# Substitutions in a nanobody against Helicobacter TsaE

The starting design is a 116-residue nanobody modelled against a largely helical patch of Helicobacter TsaE, a tRNA threonylcarbamoyladenosine biosynthesis protein.

Target sequence: MRLQASLENLGPVLESLHAKIASHPLPLVFLLQGDLASGKTTLVQRFCAALNAPHATSPTFSLLHTYQAPKFNIYHYDFYLKSLPELVALGVLEHLELEGVHFVEWGGGLKEMLIQAGFKVCVVGLTRLDQDRLYEIVDG

Starting design: QLQLVESGGGLVQAGGSLRLSCTASGSVYTMGWFRQGPGKEREFVAVISLRFGFTYYVDSVKGRFTISRDNAKNTLYLQMNSLKSEDTAVYYCAALTRGEIMKVYWGKGTRVTVSS

Structure prediction before any mutation:
Amino acid sequence: MRLQASLENLGPVLESLHAKIASHPLPLVFLLQGDLASGKTTLVQRFCAALNAPHATSPTFSLLHTYQAPKFNIYHYDFYLKSLPELVALGVLEHLELEGVHFVEWGGGLKEMLIQAGFKVCVVGLTRLDQDRLYEIVDG
Amino acid sequence: QLQLVESGGGLVQAGGSLRLSCTASGSVYTMGWFRQGPGKEREFVAVISLRFGFTYYVDSVKGRFTISRDNAKNTLYLQMNSLKSEDTAVYYCAALTRGEIMKVYWGKGTRVTVSS
Repeated sequence: MRLQASLENLGPVLESLHAKIASHPLPLVFLLQGDLASGKTTLVQRFCAALNAPHATSPTFSLLHTYQAPKFNIYHYDFYLKSLPELVALGVLEHLELEGVHFVEWGGGLKEMLIQAGFKVCVVGLTRLDQDRLYEIVDG
Repeated sequence: QLQLVESGGGLVQAGGSLRLSCTASGSVYTMGWFRQGPGKEREFVAVISLRFGFTYYVDSVKGRFTISRDNAKNTLYLQMNSLKSEDTAVYYCAALTRGEIMKVYWGKGTRVTVSS
């Protein structure tokens, strides 16, 4: 699915994320792909805000933010400047097994490993255009 | 609660070999090696996960180091071949337990010194 939207009109993009959540068992992992400033963090914040999901106290991991929505927990990971094998050694895969919806920023190369390990994955590509963004949402 | 006991460190000449061992006191399912060289931050070396079916190494040790595990002895190994002076470090065993999400257990470390 491909959608072009501005930051002021993310409703259709959020609806597409909810459609993926409704059609997949949990846990479901959204891999957010895009350059710095492509709007990955904003998308997650808007998704959580639309659900009135309050931010929970940070766990022992500074790279993780948890939000509590009525129907599921939301986990938001930022792996900027971290190596994939190091993250595995620190327990990331085990955390991704928690029931809920997982948003992963900067998880380059993680897609193939997650699929091989049996995770349900959707890739969300964000490309900045002139005044808005292109969103590409694909089952992995 | 969980204890990790490393052994096998020592002084070795460049080009030599050592085998490090780490025995866990309880059930673990992901184990790995990290190291800290003089004046450096702790860095990843290798990880083995039997649950997820993979093994990874940092690029600087690929082809020289081999991580392995003896499940019957609950022991992790690191076979280090073709050692270089850059491998001089304190080597730490790390492990994850089933019931404690994102809690990494660390050993006290074993020193490896590679002389030229």

Numbering is sequential along each chain, with no antibody scheme, and residues belong to the binder unless marked as the target's. Phe34, Phe44, Val47, Leu96 and Val104 cover the target around Ala89 and Leu90. Phe52, Phe54 and Tyr56 lie on target Pro85, Leu93, Met113 and Phe119, while Ile101 and Met102 meet target His95. Thr30 hydrogen-bonds to target Glu94, and Arg51 forms a salt bridge with target Glu97.

Every structure and effect reported here rests on computational prediction, not measurement.

## Step 1: Val47→Leu + Arg51→Lys + Leu96→Gln

Against the starting design, this variant loses on predicted affinity and is dropped. It has no reliable pose, so its contacts cannot be read. One possible cost is putting polar glutamine where Leu96 lay against target Leu90 and Gly91.

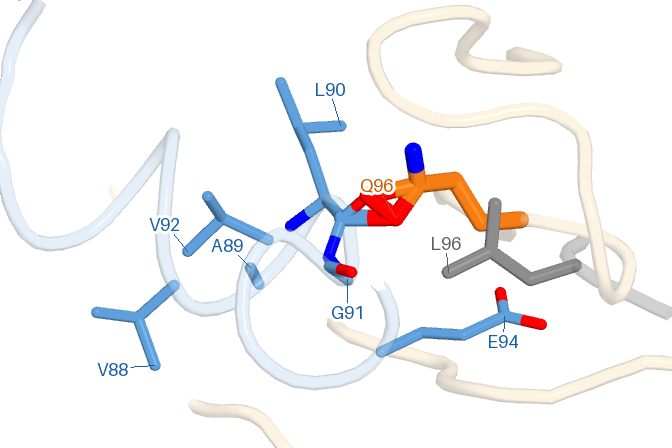
Leu96→Gln, with the old side chain gray, the new one orange and target residues including Leu90 and Gly91 blue. Here and below, any dashes link polar atoms that lie close in one sampled model; the discussion ignores those that don't recur across predictions.

## Step 2: Thr30→Ser + Leu96→Val + Arg98→Ala

These substitutions have essentially no net effect on predicted binding, and the starting design remains the current lead. Ser30 hydrogen-bonds to the backbone of target Val88 and Ala89, while Ser49 takes over the bond to target Glu94. Val96 keeps target Leu90 but loses Gly91. Gains and losses appear to cancel.

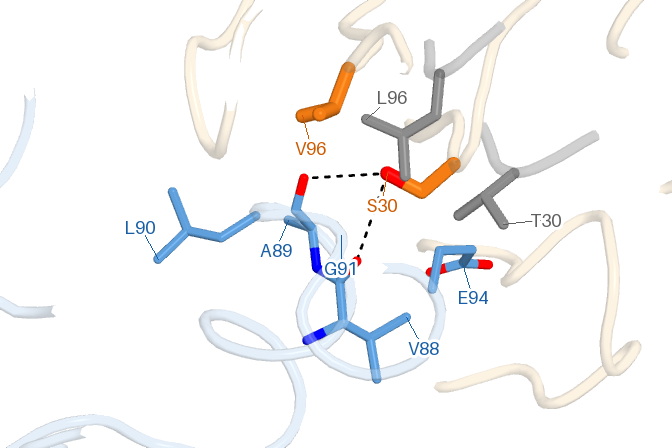
Leu96→Val and Thr30→Ser beside target Val88, Ala89, Leu90 and Glu94.

## Step 3: Tyr29→Ile + Thr30→Glu + Arg51→Ile

This variant is expected to bind far less strongly and is dropped. Its placement is uncertain, but charge offers an explanation. Ile51 cannot form the salt bridge to target Glu97, and Glu30 puts an acid where threonine hydrogen-bonded to target Glu94.

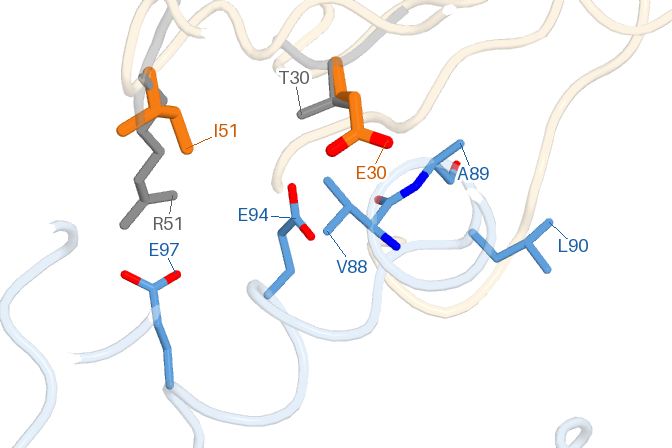
Arg51→Ile and Thr30→Glu laid onto the earlier design's pose, near target Glu94 and Glu97.

## Step 4: Leu96→Val + Met102→Leu + Val104→Gln

With these substitutions applied, predicted binding goes up, and the variant becomes the current lead. Met102 lay against target Phe61, Gly91 and His95, whereas Leu102 reaches target Leu64, Tyr77, Leu90 and Val92, a hydrophobic cluster that plausibly suits it. Val96 and Gln104 both keep contact with target Leu90, and Ser49 replaces Thr30 in bonding to target Glu94. No one substitution can be given the credit.

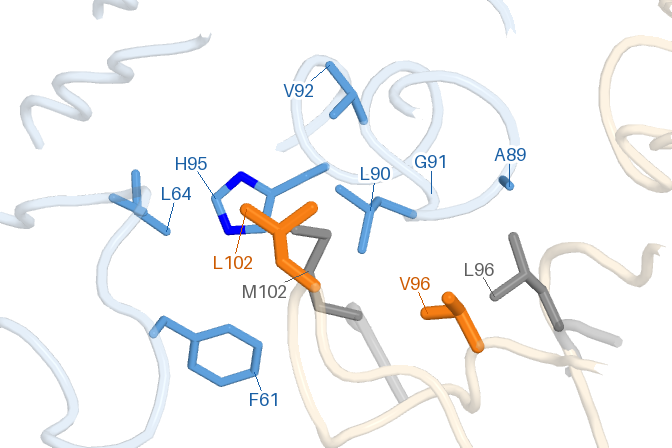
Met102→Leu and Leu96→Val among target Phe61, Leu64, Leu90, Val92 and His95.

## Step 5: Phe54→Asp + Tyr56→Asn + Glu100→Asp

After these substitutions, modelled affinity is much lower, so the lead stands. No dependable pose emerges. Phe54 and Tyr56 covered a mostly nonpolar target surface including Pro85, Val88, Leu93 and Met113, and making both small and polar at once may leave it uncovered. Glu100 had no steady contact to lose.

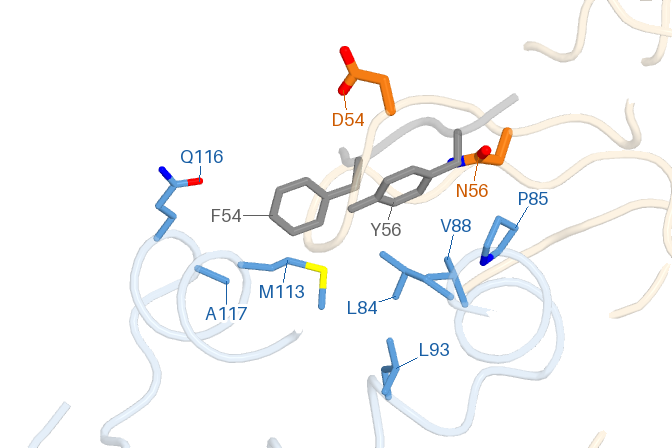
Tyr56→Asn and Phe54→Asp with target Pro85, Val88, Leu93 and Met113.

## Step 6: Ser49→Lys + Leu102→Trp + Gln104→Ala

Predicted engagement of the target wanes sharply, and the variant is dropped. It cannot be placed with confidence. Tryptophan may be too bulky for the site of Leu102, lysine may not reproduce the short hydrogen bond from Ser49 to target Glu94, and alanine offers target Leu90 less surface.

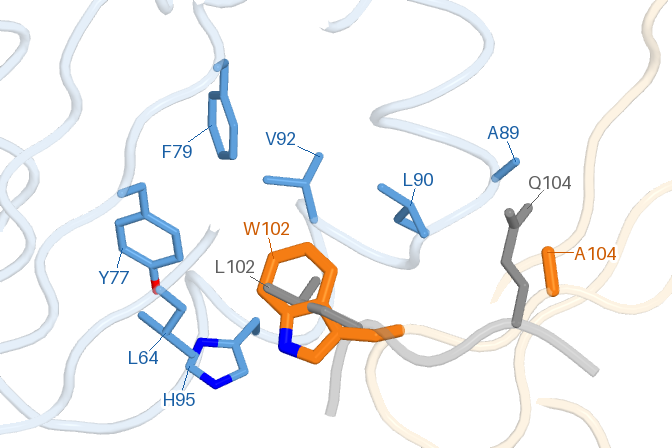
Leu102→Trp and Gln104→Ala with target Leu64, Tyr77, Leu90 and Val92.

## Step 7: Phe52→Thr + Val96→Trp + Glu100→Leu

Against the current lead, this variant loses heavily on predicted affinity and is set aside. Its pose is unresolved. Phe52 spanned target Leu93, Glu94, Glu97, Ala117 and Phe119, probably more than threonine can cover, and Trp96 may crowd target Leu90.

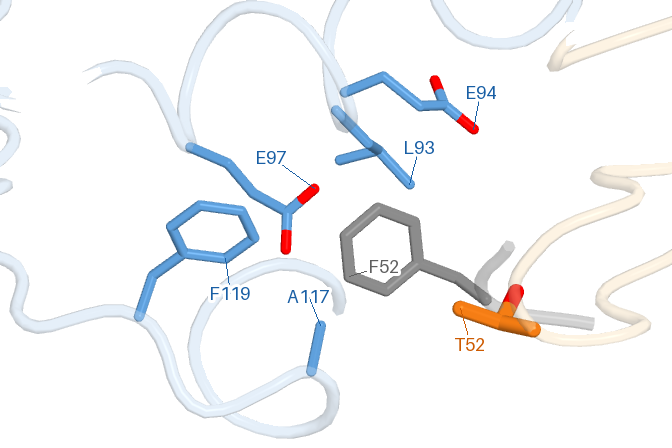
Phe52→Thr laid onto the earlier design's pose, with target Leu93, Ala117 and Phe119.

## Step 8: Arg51→Glu + Val96→Ile + Ile101→Trp

What follows from these changes is a large impairment of predicted binding, so the lead stays. There is no trustworthy pose to inspect. Reversing the charge at position 51 would turn attraction to target Glu97 into repulsion, although extra bulk near target Leu90 and His95 could also contribute.

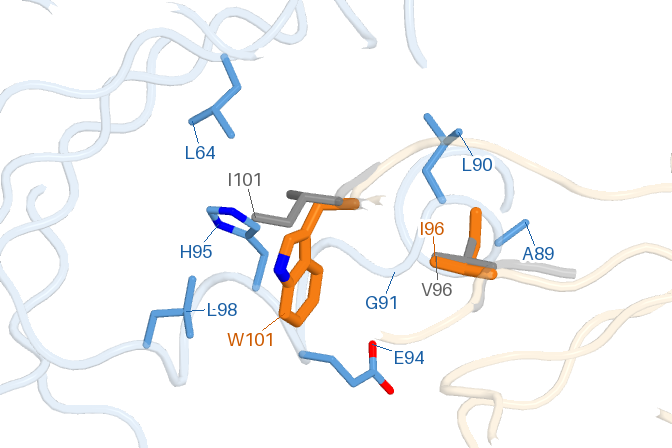
Ile101→Trp and Val96→Ile near target Leu90, His95 and Leu98.

## Step 9: Arg51→His + Phe52→His + Leu102→Lys

This variant is predicted to bind much less strongly and is dropped. With no settled pose, the reasons are inferred. Histidine is mostly neutral, making it a poor salt-bridge partner for target Glu97, and it is more polar than the phenylalanine at 52. Lys102 brings a charge to a position that faced hydrophobic side chains.

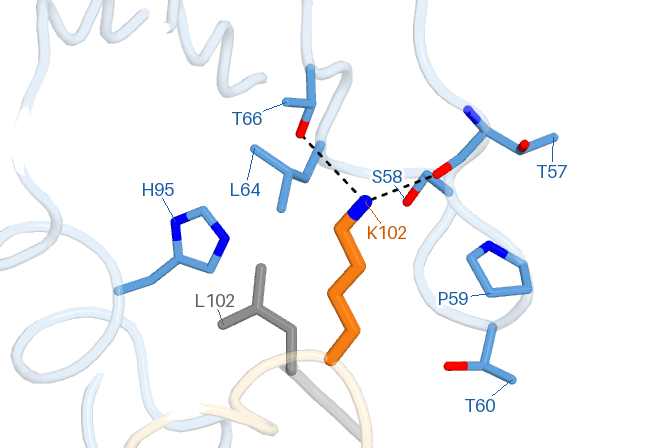
Leu102→Lys with target Thr60, Leu64, Thr66 and His95.

## Step 10: Tyr29→Gly + Phe54→Ile + Val96→Leu

When these substitutions are made, computed binding goes down, and the lead is unchanged. Gly29 gives up the contact with target Glu94. Ile54 holds target Leu93 and Met113 but loses Gln116 and Ala117, while Leu96 still meets target Leu90. Thinner packing may account for the decline.

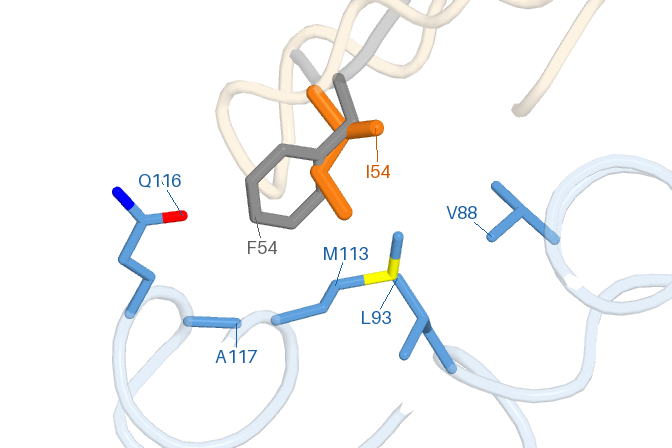
Phe54→Ile beside target Leu93, Met113, Gln116 and Ala117.

## Step 11: Phe54→Val + Ile101→Leu + Gln104→Arg

After these changes, predicted affinity is lower, and none is kept. Val54 reaches only target Val88 and Met113. Leu101 adds target Leu98, and Arg104 trades packing against target Leu90 for a hydrogen bond to the backbone of target Ala89. The new contacts apparently do not repay the lost ones.

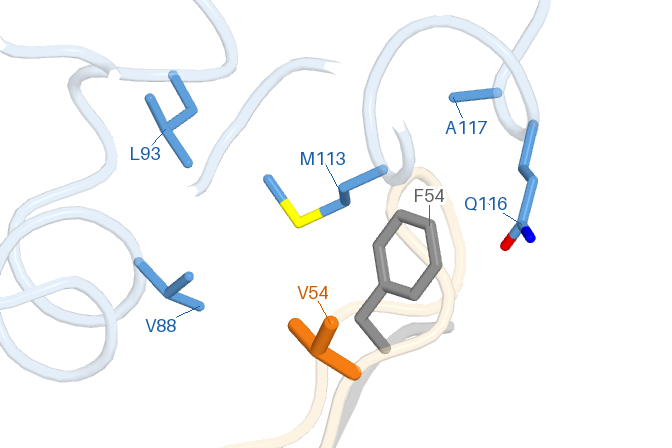
Phe54→Val beside target Val88, Leu93 and Met113.

## Step 12: Val96→Glu + Ile101→Leu + Leu102→Thr

Modelled engagement of the target weakens, so the lead holds. Leu101 leaves target His95 and takes over the cluster of target Leu64, Tyr77, Leu90 and Val92, while Thr102 has no stable partner. One side chain now does the packing where two did, and charged Glu96 may sit poorly against target Leu90.

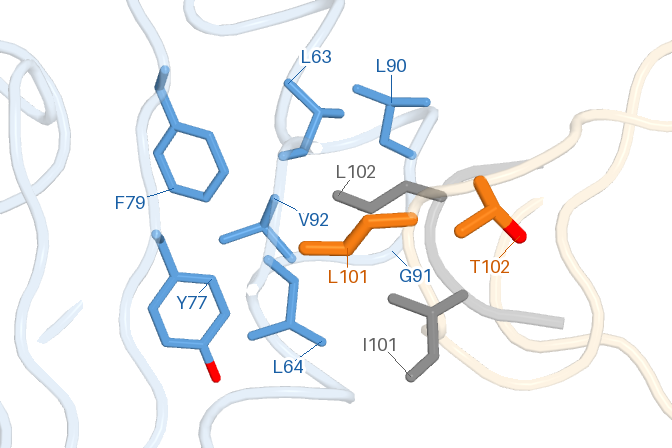
Ile101→Leu and Leu102→Thr, with the old binder laid onto the new pose, near target Leu64, Tyr77, Leu90 and Val92.

## Step 13: Val28→Thr + Thr55→Ile + Ile101→Glu

Against the current lead, this variant wins on predicted affinity and replaces it. The substituted residues' contacts do not explain why: positions 28 and 55 make no steady contact before or after, and Glu101 only grazes target His95. The benefit may be indirect, since Thr30 now rests on target Val88 and makes two hydrogen bonds to target Glu94, which Ser49 releases.

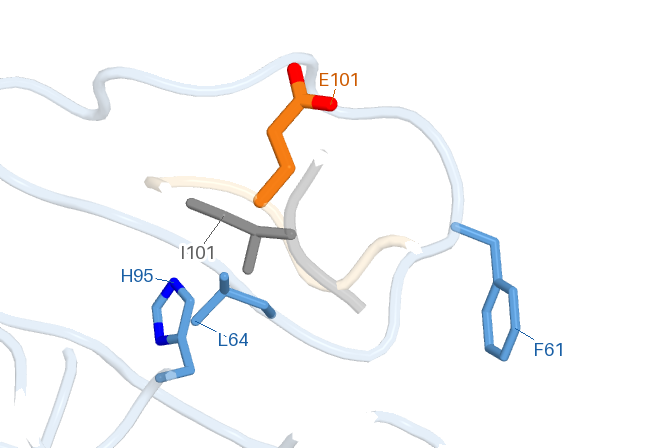
Ile101→Glu near target Phe61, Leu64 and His95.

## Step 14: Leu50→Val + Phe54→Ile + Tyr56→Asp

These substitutions impair predicted binding and are dropped. Ile54 keeps target Met113 and gains Val88 but loses Leu93, Gln116 and Ala117. Asp56 retains only target Pro85, and position 50 stays out of contact. Lost packing may matter, though the contacts do not establish the cause.

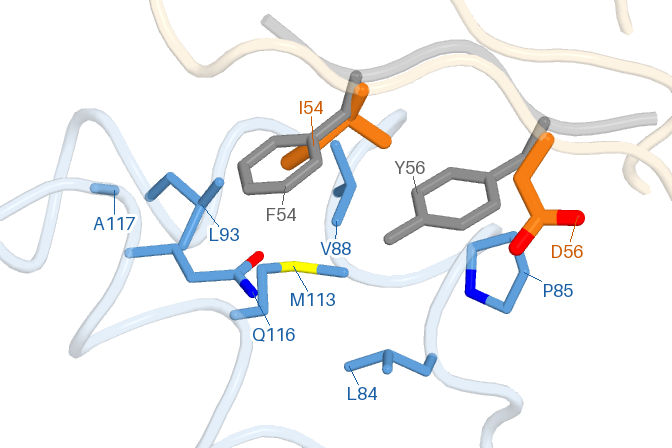
Phe54→Ile and Tyr56→Asp with target Pro85, Val88, Leu93 and Met113.

## Step 15: Tyr29→Asp + Phe54→Ile + Tyr56→Asp

This variant is expected to bind more strongly and becomes the current lead. Ile54 and Asp56 make the same contacts as in step 14, so the difference lies in gaining Asp29, keeping Leu50, or both. Local chemistry does not explain it, because Asp29 sits near the like charges of target Glu94 and Glu97. The pose shifts, however, bringing Phe34 onto target Leu90 and Phe44 onto target Glu86 and Ala89, and the new fit may outweigh the repulsion.

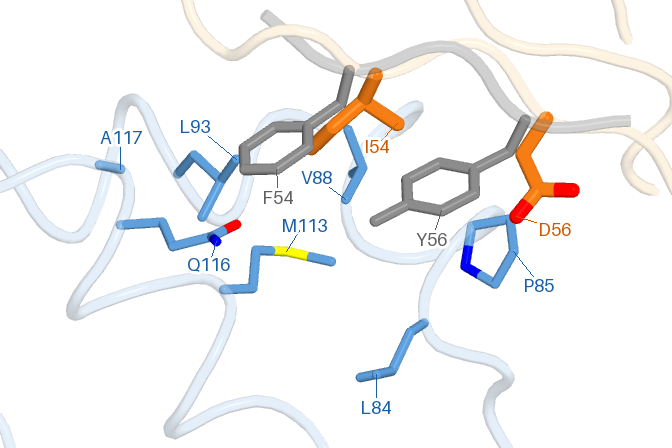
Phe54→Ile and Tyr56→Asp beside target Pro85, Val88, Met113 and Ala117.

## Step 16: Ile54→Val + Asp56→Tyr + Thr97→Arg

With these substitutions applied, predicted binding falls, and the lead stays. Val54 loses target Val88, Tyr56 regains target Val88 and Met113, and Arg97 finds no steady partner. Val47 also comes off target Pro85, while Glu101 gains a hydrogen bond to target Thr66. These mixed changes do not clearly explain the loss.

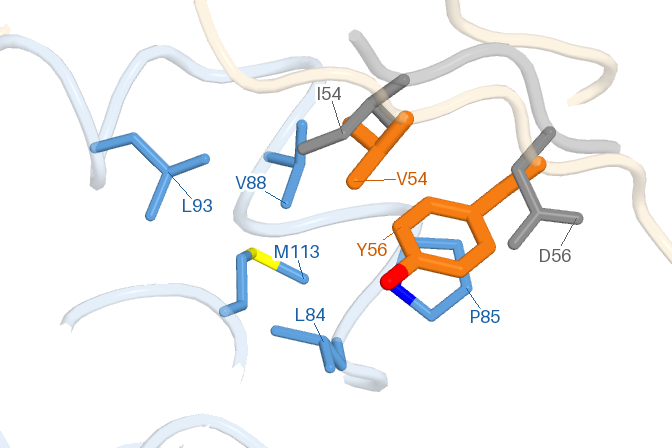
Asp56→Tyr and Ile54→Val with target Pro85, Val88 and Met113.

## Step 17: Asp29→Tyr + Asp56→Tyr + Thr97→Leu

After these substitutions, computed affinity is far lower, and the variant is dropped. Tyr29 lies on target Glu94, Tyr56 spreads over target Leu84, Pro85, Val88 and Met113, and Leu97 makes no lasting contact. Meanwhile Phe34, Phe44 and Val47 lose target Leu90, Ala89 and Pro85 respectively, suggesting that the fit gained in step 15 is partly undone.

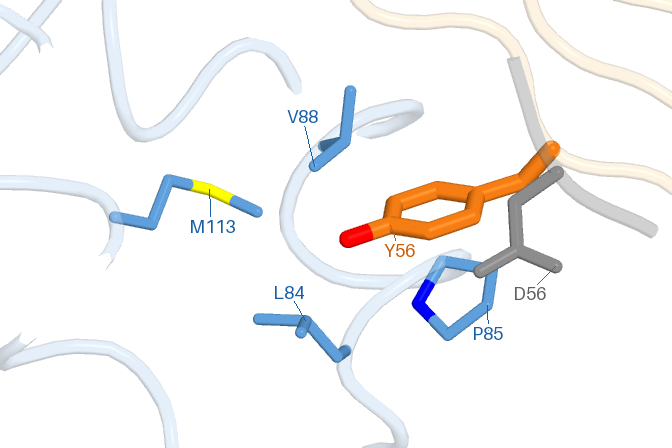
Asp56→Tyr beside target Leu84, Pro85, Val88 and Met113.

## Step 18: Thr30→Arg + Arg98→Leu + Leu102→Val

Predicted engagement of the target wanes steeply, and the lead is retained. Arg30 forms a salt bridge with target Glu94 in place of threonine's paired hydrogen bonds, and Asp29 loses its contact there. Leu98 lies against the target but cannot keep the salt bridge from Arg98 to target Glu97. Val102 meets target Glu94, His95 and Leu98, as Leu102 does in the lead. The lost polar pairings are a plausible cause.

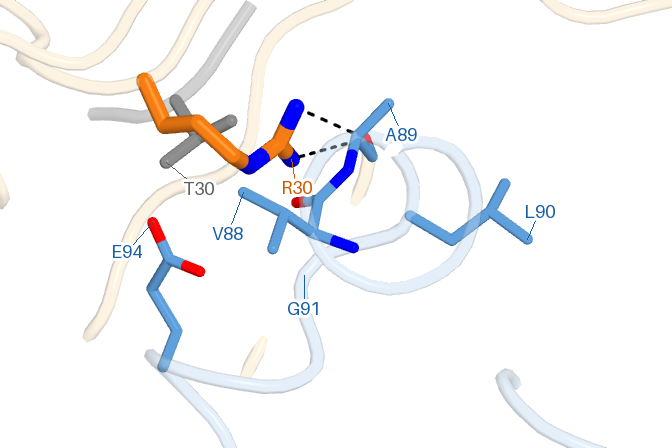
Thr30→Arg with target Val88, Ala89 and Glu94.

## The final design

The best design overall is the step 15 variant, predicted to bind far better than the start. From steps 4, 13 and 15 it carries Val28→Thr + Tyr29→Asp + Phe54→Ile + Thr55→Ile + Tyr56→Asp + Leu96→Val + Ile101→Glu + Met102→Leu + Val104→Gln, and its interface is modelled with confidence.

Final sequence: QLQLVESGGGLVQAGGSLRLSCTASGSTDTMGWFRQGPGKEREFVAVISLRFGIIDYVDSVKGRFTISRDNAKNTLYLQMNSLKSEDTAVYYCAAVTRGEELKQYWGKGTRVTVSS

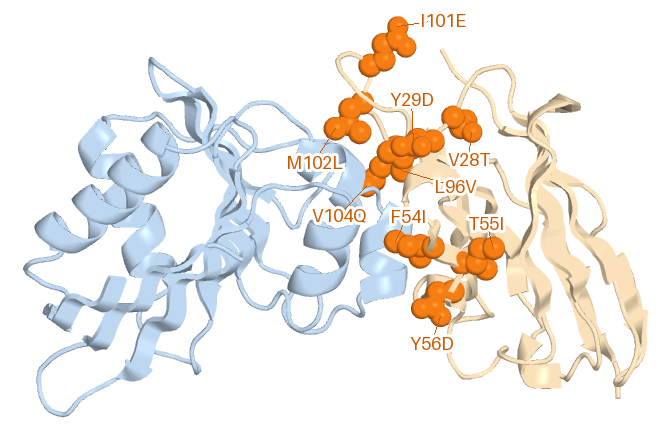
The whole final complex, with the target pale blue, the binder pale orange and side chains that differ from the start as orange spheres.

## What this target wants from a binder

The predictions favor hydrophobic cover of target Pro85, Val88, Ala89 and Leu90, supplied by Phe34, Phe44, Val47 and Trp106, with Gln104 bonding to the target backbone. They also favor a large nonpolar ring at 52 against target Leu93, Ala117 and Phe119, a hydrophobic residue at 54 against target Met113, and moderately sized aliphatic side chains at 96 and 102.

At the acidic edge, they favor Thr30 hydrogen-bonding to target Glu94 and arginines at 51 and 98 pairing with target Glu97. Aspartates at 29 and 56 do well in combination with Ile54, apparently through the overall pose, so more contact at one position is not always better.

Because substitutions come in groups, the warnings are inferences. The predictions disfavor designs that replace Arg51 or Phe52, put a charge at 30, make both 54 and 56 polar, place a polar residue at 102, or introduce tryptophan at 96, 101 or 102.